# Side-chain substitutions in a minibinder against small nuclear ribonucleoprotein G

The target, small nuclear ribonucleoprotein G from Bilateria, has the sequence: MCLTHSLYFMDKKLSLKLNGGRHVQGILLGFDPFMNLVTDECVEMATSGQQNSIGTVVIRGNSIIMLEALERV

The starting design, a minibinder of 94 residues, has the sequence: GSKNRPANRDKIVVFLLPGIESEKEAKKKIKKIKKNIKEALKENKEPLVLVAVTSYKVAKKIYKKYKNDPIYHVYFADLKNNELIEITEKDLLQ

Co-folded model of the target and the binder:
């Protein structure tokens, strides 16, 4: 990402809305030119309301519908 | 039970459009997210649309088309250097 926008989100806890109605929260550690995100301390929010800890994961850029910070930028 | 807390009123909501290869693809994908952009604005959030384009030449064309609306930011996805490079007015002068 460009410096301006990567500075907003690096090391911030994010809420990610994914394809298929999936919802993940995690801390942004890095990204690549395909906008694949490396995220830490990830939790998947199940439709049942159950929260599943999934650790450090790579989330494919084309699977992300939108994201927003859960902390002030 | 939870209590409502004041939300961050000026939250930024980012839409990612990676792997764009043509102006037609950019137009189609931007059209698909316009409803979500309108919803973010109604919620007093600042929408940003980040468009990553795999060709420098195509990235400049897309930038030229969308530059008048400040929510759009266009990047060349430089795979050789593993970088996203933002397209600006200086790129159009070449």
């Amino acid at each position: 990402m460009c410096l301006t926008h990567s500075l907003y989100f690096m090391d911030k806890k994010l809420s990610l809305k994914l394809n298929g109605g999936r919802h993940v929260q995690g801390i942004l550690l890095g990204f690549d030119p395909f906008m694949n995100l490396v995220t830490d301390e990830c939790v998947e929010m199940a439709t049942s309301g159950q929260q599943n800890s999934i650790g450090t994961v790579v989330i494919r850029g084309n699977s992300i519908i939108m994201l927003e910070a859960l902390e002030r930028v | 039970g939870s209590k409502n807390r004041p939300a961050n009123r000026d939250k930024i909501v980012v839409f990612l459009l990676p792997g764009i290869e043509s102006e037609k693809e950019a137009k189609k994908k931007i059209k698909k997210i316009k409803k979500n952009i309108k919803e973010a604005l109604k919620e007093n959030k600042e929408p940003l649309v980040l468009v990553a384009v795999t060709s420098y030449k195509v990235a400049k064309k897309i930038y030229k088309k969308y530059k008048n609306d400040p929510i759009y930011h266009v990047y060349f996805a430089d795979l050789k250097n593993n970088e996203l490079i933002e397209i600006t007015e200086k790129d159009l002068l070449q």

The site is largely nonpolar. The binder's first strand pairs with the target strand carrying Met66, Leu67 and Glu68, while its other strands and loops meet the target's Phe31, Pro33, Phe34, Met35 and N-terminal segment. All structures and binding outcomes described here are computer predictions, not measurements. Every swap is in the binder, and each mutant is built on and compared with the template, the best design up to that point.

1. The first mutant changes Lys45 to Arg, at a loop position that forms a salt bridge with target Glu68. Predicted binding is reduced. Arginine keeps the bridge, so the contacts leave the loss unexplained.

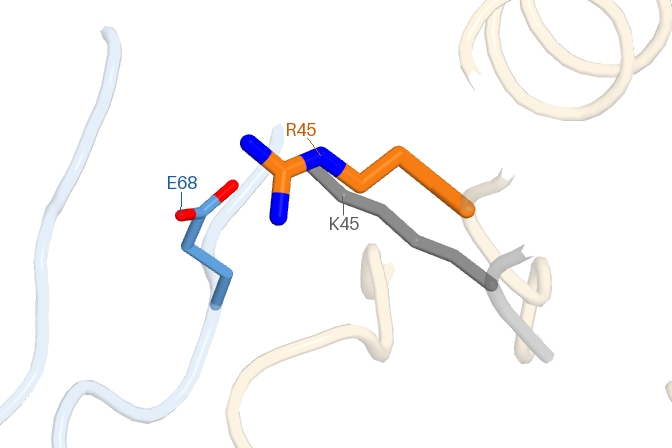
Lys45 to Arg beside target Glu68, with the old side chain gray, the new one orange and target residues blue. Throughout, dashed lines are the polar contacts of just the one model drawn; the text follows the consensus of the predictions, so the two can differ.

2. Leu16 to Ile alters a first-strand residue resting against target Met35, Ile64 and Leu67. The swap is predicted to impair binding. Of these partners, isoleucine keeps only Met35, probably because branching close to the backbone leaves it unable to reach as leucine does.

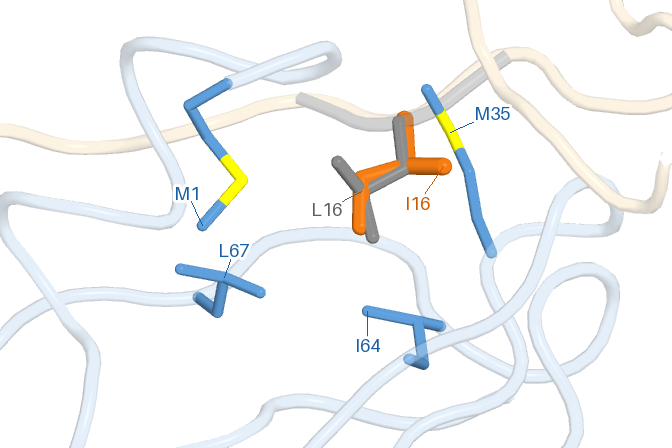
Leu16 to Ile with target Met35, Ile64 and Leu67.

3. Leu16 to Trp, Pro18 to Thr, Asn82 to Tyr and Leu84 to Trp come together. All four original residues touch the target's Phe31 to Met35 stretch, Leu16 and Pro18 at Met35, Asn82 and Leu84 at Pro33. Predicted binding is greatly reduced, and no reliable complex emerges. Three larger aromatic groups may crowd the interface, though no single swap can be blamed.

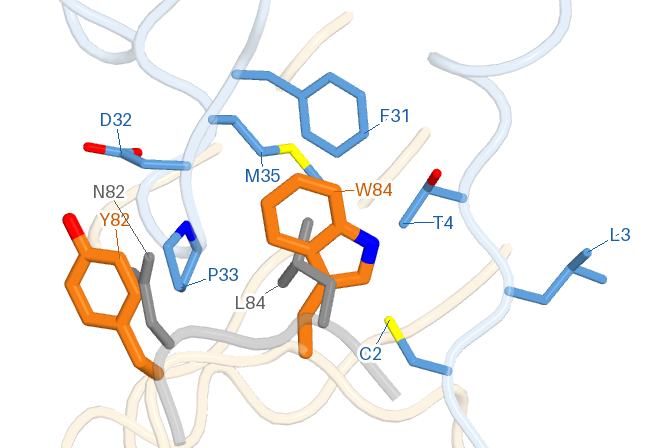
Leu84 to Trp and Asn82 to Tyr near target Phe31, Pro33 and Met35.

4. Leu79 to Lys replaces a loop residue lying on target Pro33 and Phe34. This is predicted to be damaging. Lysine retains only Phe34, and binder Leu84 loses target Met35. A charge probably suits this nonpolar patch poorly.

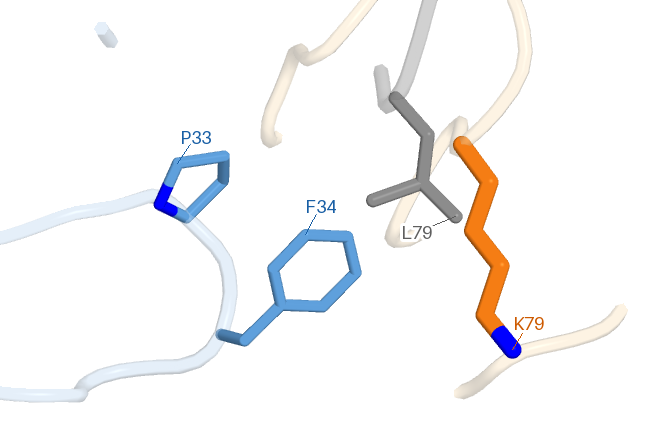
Leu79 to Lys beside target Pro33 and Phe34.

5. This mutant combines Asn8 to Tyr, Val14 to Phe, His73 to Asn and Tyr75 to Phe. Asn8 has no stable partner, Val14 meets target Phe9 and Leu67, and His73 and Tyr75 both contact target His5. Predicted binding falls sharply, leaving the binder's placement uncertain. Removing the Tyr75 hydroxyl, the likely source of a hydrogen bond to His5, may contribute.

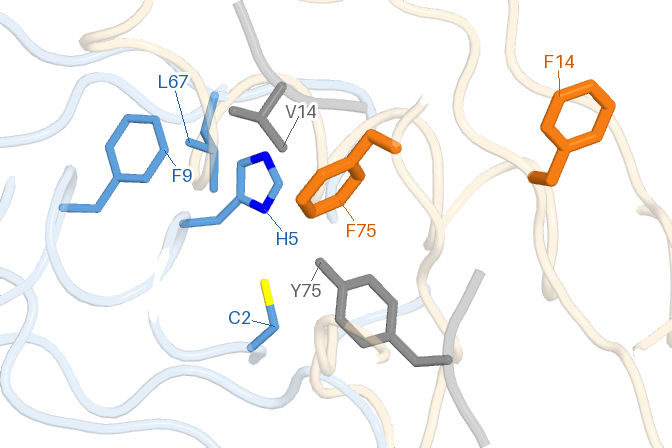
Val14 to Phe and Tyr75 to Phe, overlaid on the template pose, with target His5, Phe9 and Leu67.

6. Leu84 to Val shortens a fourth-strand side chain nestled among target Met1, Phe31, Pro33 and Met35. The swap is predicted to impair binding severely, and no dependable pose is found. Valine is presumably too short to fill this hydrophobic hollow.

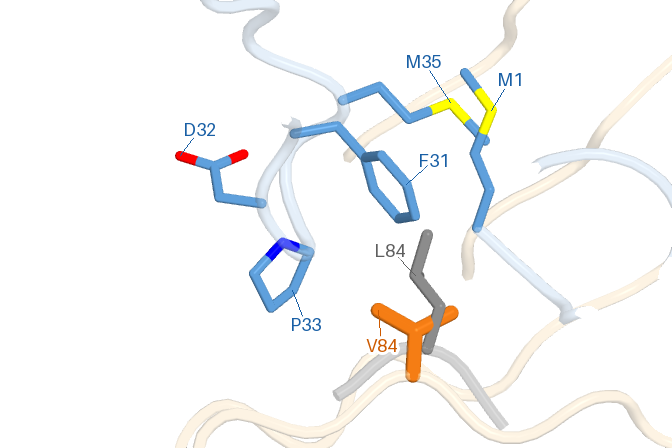
Leu84 to Val, overlaid on the template pose, with target Phe31, Pro33 and Met35.

7. Lys11 to Ala, Val13 to Leu, Leu17 to Arg and Leu79 to Glu are made together. On the target, Lys11 forms a salt bridge with Glu68, Val13 touches Met66 and Glu68, Leu17 grazes Met35, and Leu79 covers Pro33 and Phe34. Predicted binding is much reduced, with no trustworthy complex. Both the removed bridge and the new charges near nonpolar surface are plausible causes.

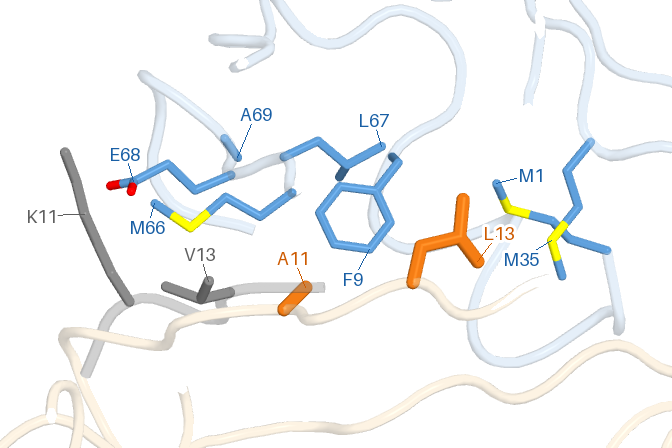
Val13 to Leu and Lys11 to Ala, overlaid on the template pose, with target Met66 and Glu68.

8. Val14 to Phe is made alone, at a residue that contacts target Phe9 and Leu67 and shares a backbone hydrogen bond with the latter. Predicted binding is improved, and this mutant becomes the template. The ring keeps those interactions and also reaches target Tyr8, suggesting an aromatic pocket that valine underfills. The loss in mutant 5 therefore seems to depend on the accompanying swaps.

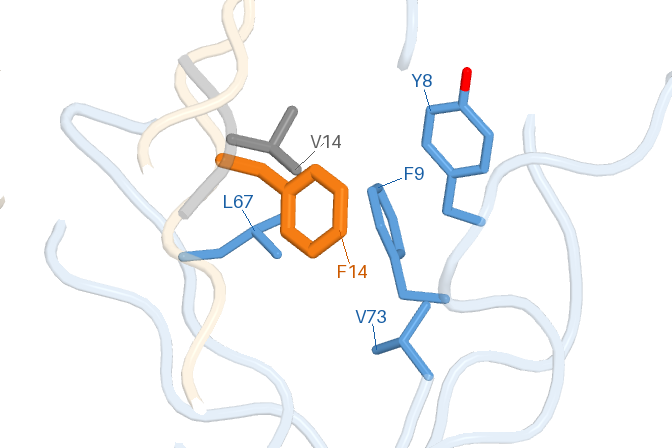
Val14 to Phe among target Tyr8, Phe9 and Leu67.

9. Arg5 to Glu, Phe14 to Met, Ala77 to Lys and Leu84 to Met follow. Arg5 has no lasting contact, Phe14 meets target Tyr8, Phe9 and Leu67, and Ala77 and Leu84 both touch target Pro33. The combination is predicted to be highly damaging, and the pose cannot be assigned reliably. Losing the ring or forcing lysine against Pro33 could each matter.

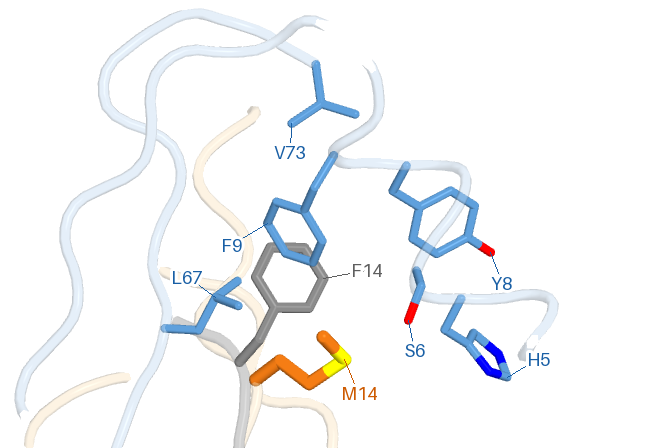
Phe14 to Met with target Tyr8, Phe9 and Leu67.

10. This mutant carries Asn8 to Tyr, Ile12 to Ser, His73 to Ala and Leu79 to Val. Asn8 lacks a steady partner, Ile12 skims target Leu67 to Ala69 and Val73, His73 now hydrogen-bonds to target Tyr8, and Leu79 lies on target Pro33 and Phe34. The set is predicted to improve binding, and all four swaps enter the template. The new tyrosine makes a backbone hydrogen bond with target Val73, Val79 keeps target Phe34, and Ser12 and Ala73 make only light contact. Binder Leu50 gains target Phe9 and Met35, and Leu84 gains a backbone hydrogen bond to target Ser6. The target's two ends may be held more closely, but the credit cannot be divided.

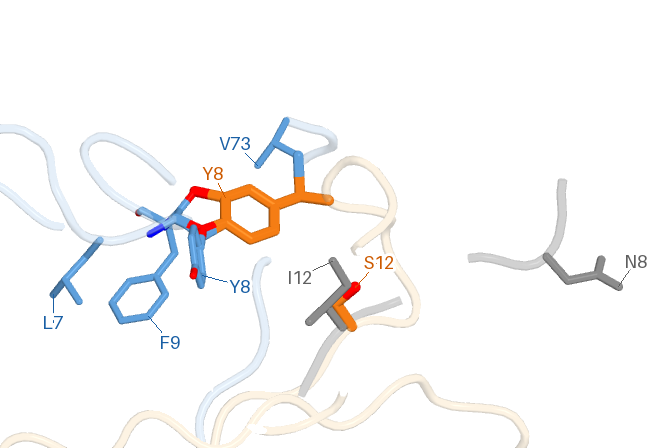
Ile12 to Ser and Asn8 to Tyr near target Tyr8, Phe9 and Val73.

11. Arg5 to Leu, Leu48 to Phe, Leu50 to Ile and Glu83 to Lys are combined. Arg5, Leu48 and Leu50 all touch target Tyr8, Arg5 with a hydrogen bond. Leu50 also meets target Phe9 and Met35, while Glu83 is peripheral. Predicted binding is greatly reduced. Leu5 moves to target Val73, Phe48 finds no stable partner and Ile50 keeps only Met35, so the lost packing around target Tyr8 and Phe9 is a likely cause.

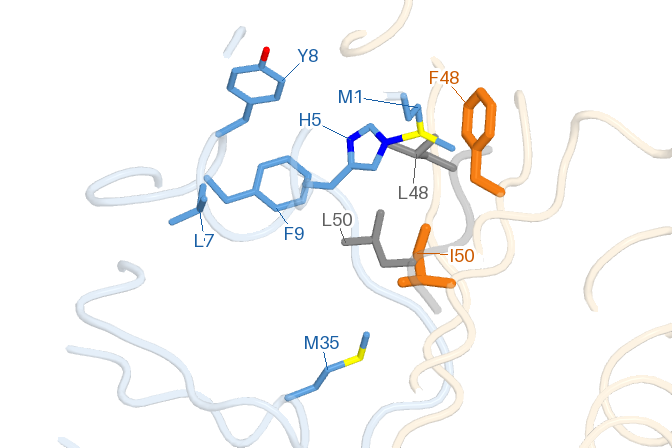
Leu50 to Ile and Leu48 to Phe with target Tyr8, Phe9 and Met35.

12. The swaps here are Ala7 to Met, Phe14 to Met, Phe15 to Met and Leu50 to Phe. On the target, Ala7 grazes Val73, Phe15 rests on Met66, and Phe14 and Leu50 share Tyr8 and Phe9. Together they are predicted to impair binding heavily. The binder shifts, and although Met15 keeps Met66, neither Met14 nor Phe50 reaches Tyr8. Hydrophobicity alone appears insufficient without the matching shape.

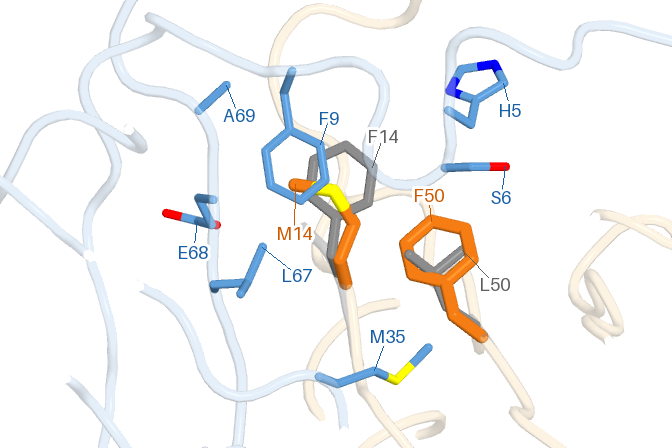
Phe14 to Met and Leu50 to Phe with target Phe9, Met35 and Leu67.

13. Leu16 to Lys changes a residue now enclosed by target Phe9, Met35 and Leu67. It is predicted to be very damaging, and no credible complex results. Burying a charge without a counter-ion is probably costly.

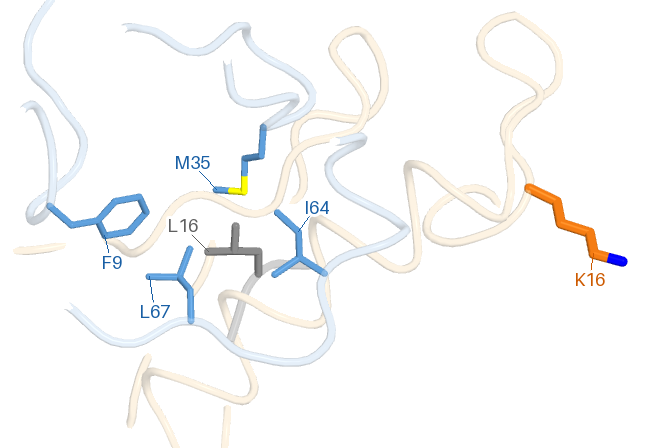
Leu16 to Lys, overlaid on the template pose, with target Phe9, Met35 and Leu67.

14. Glu83 to Lys reverses the charge of a residue that only brushes target Cys2, Thr4 and Pro33. Predicted binding is essentially unchanged, and the template stays as it is. Lysine just grazes Pro33, consistent with an exposed position, which points to the other swaps as the problem in mutant 11.

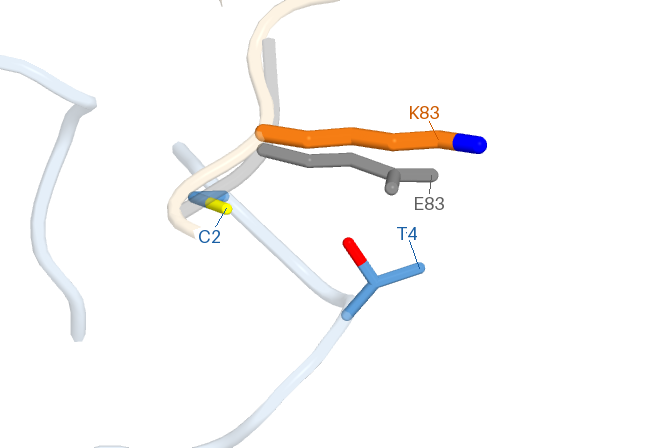
Glu83 to Lys near target Cys2 and Thr4.

15. Phe14 to Tyr, Phe15 to Ser, Lys45 to Arg and Leu84 to Phe alter the contacts with the target's aromatic pocket, Met66, Glu68 and Phe31 hollow, respectively. Predicted binding drops steeply, and the binder has no well-defined placement. Lys45 to Arg is already unfavorable alone, and uncovering Met66 or crowding the hollow may add to the loss.

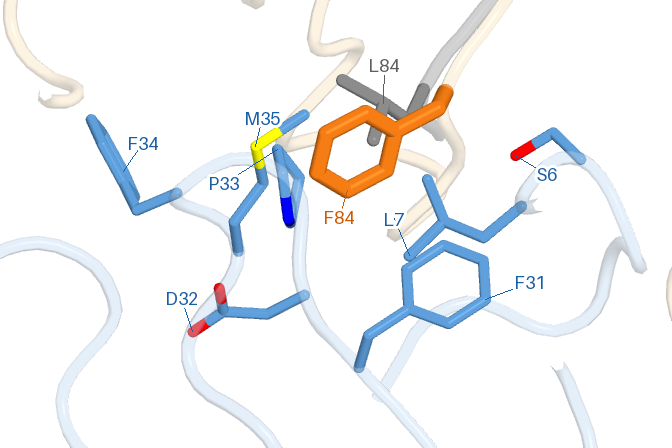
Leu84 to Phe, overlaid on the template pose, with target Phe31, Pro33 and Met35.

16. This mutant joins Ala52 to Asp, Val79 to Ala, Asn82 to Lys and Glu86 to Gln. Ala52 touches target Met35 and Val79 target Phe34, while Asn82 hydrogen-bonds to the backbone of target Met1, and Glu86 to target Tyr8. The swaps are predicted to impair binding greatly, with no reliable pose. A carboxylate against Met35 is one suspect among several.

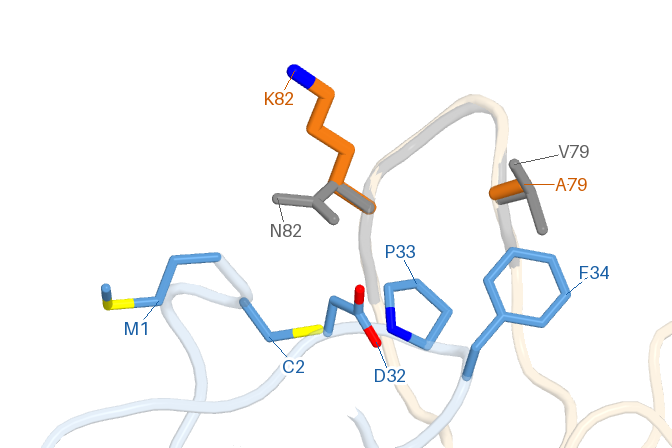
Asn82 to Lys and Val79 to Ala, overlaid on the template pose, with target Met1, Cys2 and Phe34.

17. Val13 to Glu, Gly19 to Leu, Glu83 to Val and Leu84 to Pro are introduced together. Val13 meets target Met66 and Glu68, Gly19 and Glu83 are marginal, and Leu84 fills its hollow while bonding to target Ser6. Predicted binding is severely reduced, and the complex is uncertain. Proline, lacking an amide hydrogen, may disrupt the strand, and Glu13 may repel Glu68.

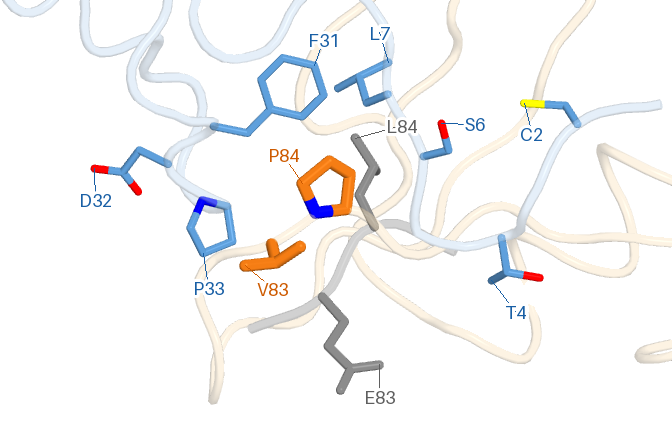
Leu84 to Pro and Glu83 to Val near target Ser6, Phe31 and Pro33.

18. Asp10 to Lys changes a loop residue in light contact with target Ala69 and Arg72. The swap is predicted to be damaging. Lysine has no steady partner, and binder Leu50 loses target Met35. Repulsion from Arg72 is possible, though such faint contacts explain little.

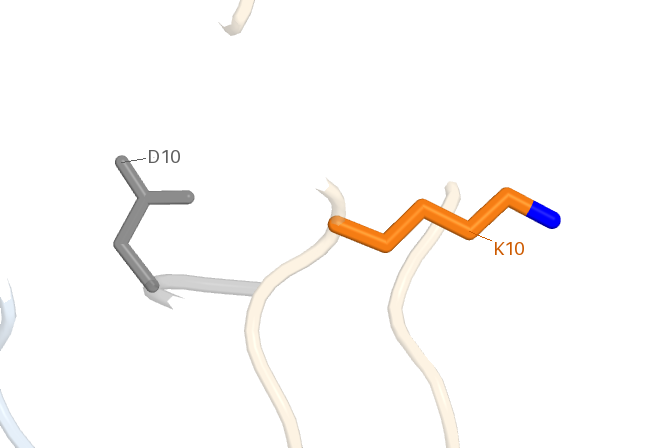
Asp10 to Lys, with the template overlaid on the mutant's pose.

The best design overall is mutant 10, which carries Asn8 to Tyr, Ile12 to Ser, Val14 to Phe, His73 to Ala and Leu79 to Val. Its interface is modelled with confidence, and its predicted binding is greatly improved over the start.

Its sequence is: GSKNRPAYRDKSVFFLLPGIESEKEAKKKIKKIKKNIKEALKENKEPLVLVAVTSYKVAKKIYKKYKNDPIYAVYFADVKNNELIEITEKDLLQ

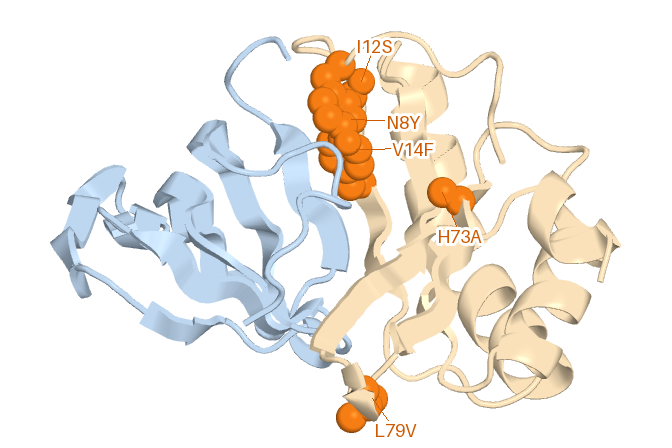
The final complex, with the target pale blue, the binder pale orange and the side chains that differ from the start as orange spheres.

The predictions favor a binder that pairs a strand with target Leu67 and covers the neighboring nonpolar surface with closely fitted side chains. Single swaps support phenylalanine at binder position 14 against target Tyr8 and Phe9, leucine at 16 against Met35 and Leu67, and leucine at 84 among Phe31, Pro33 and Met35. They also favor Lys45 opposite target Glu68, an acid at 10, and a nonpolar residue at 79 beside target Phe34, whereas position 83 accepts either charge. Combined swaps suggest, less firmly, keeping binder Arg5, Leu48 and Leu50 around target Tyr8, along with the hydrogen bonds to the target's two ends. The changes to avoid are charges on the hydrophobic face, side chains branched near the backbone at 16 or 84, and substitutions that uncover the target's aromatic pair.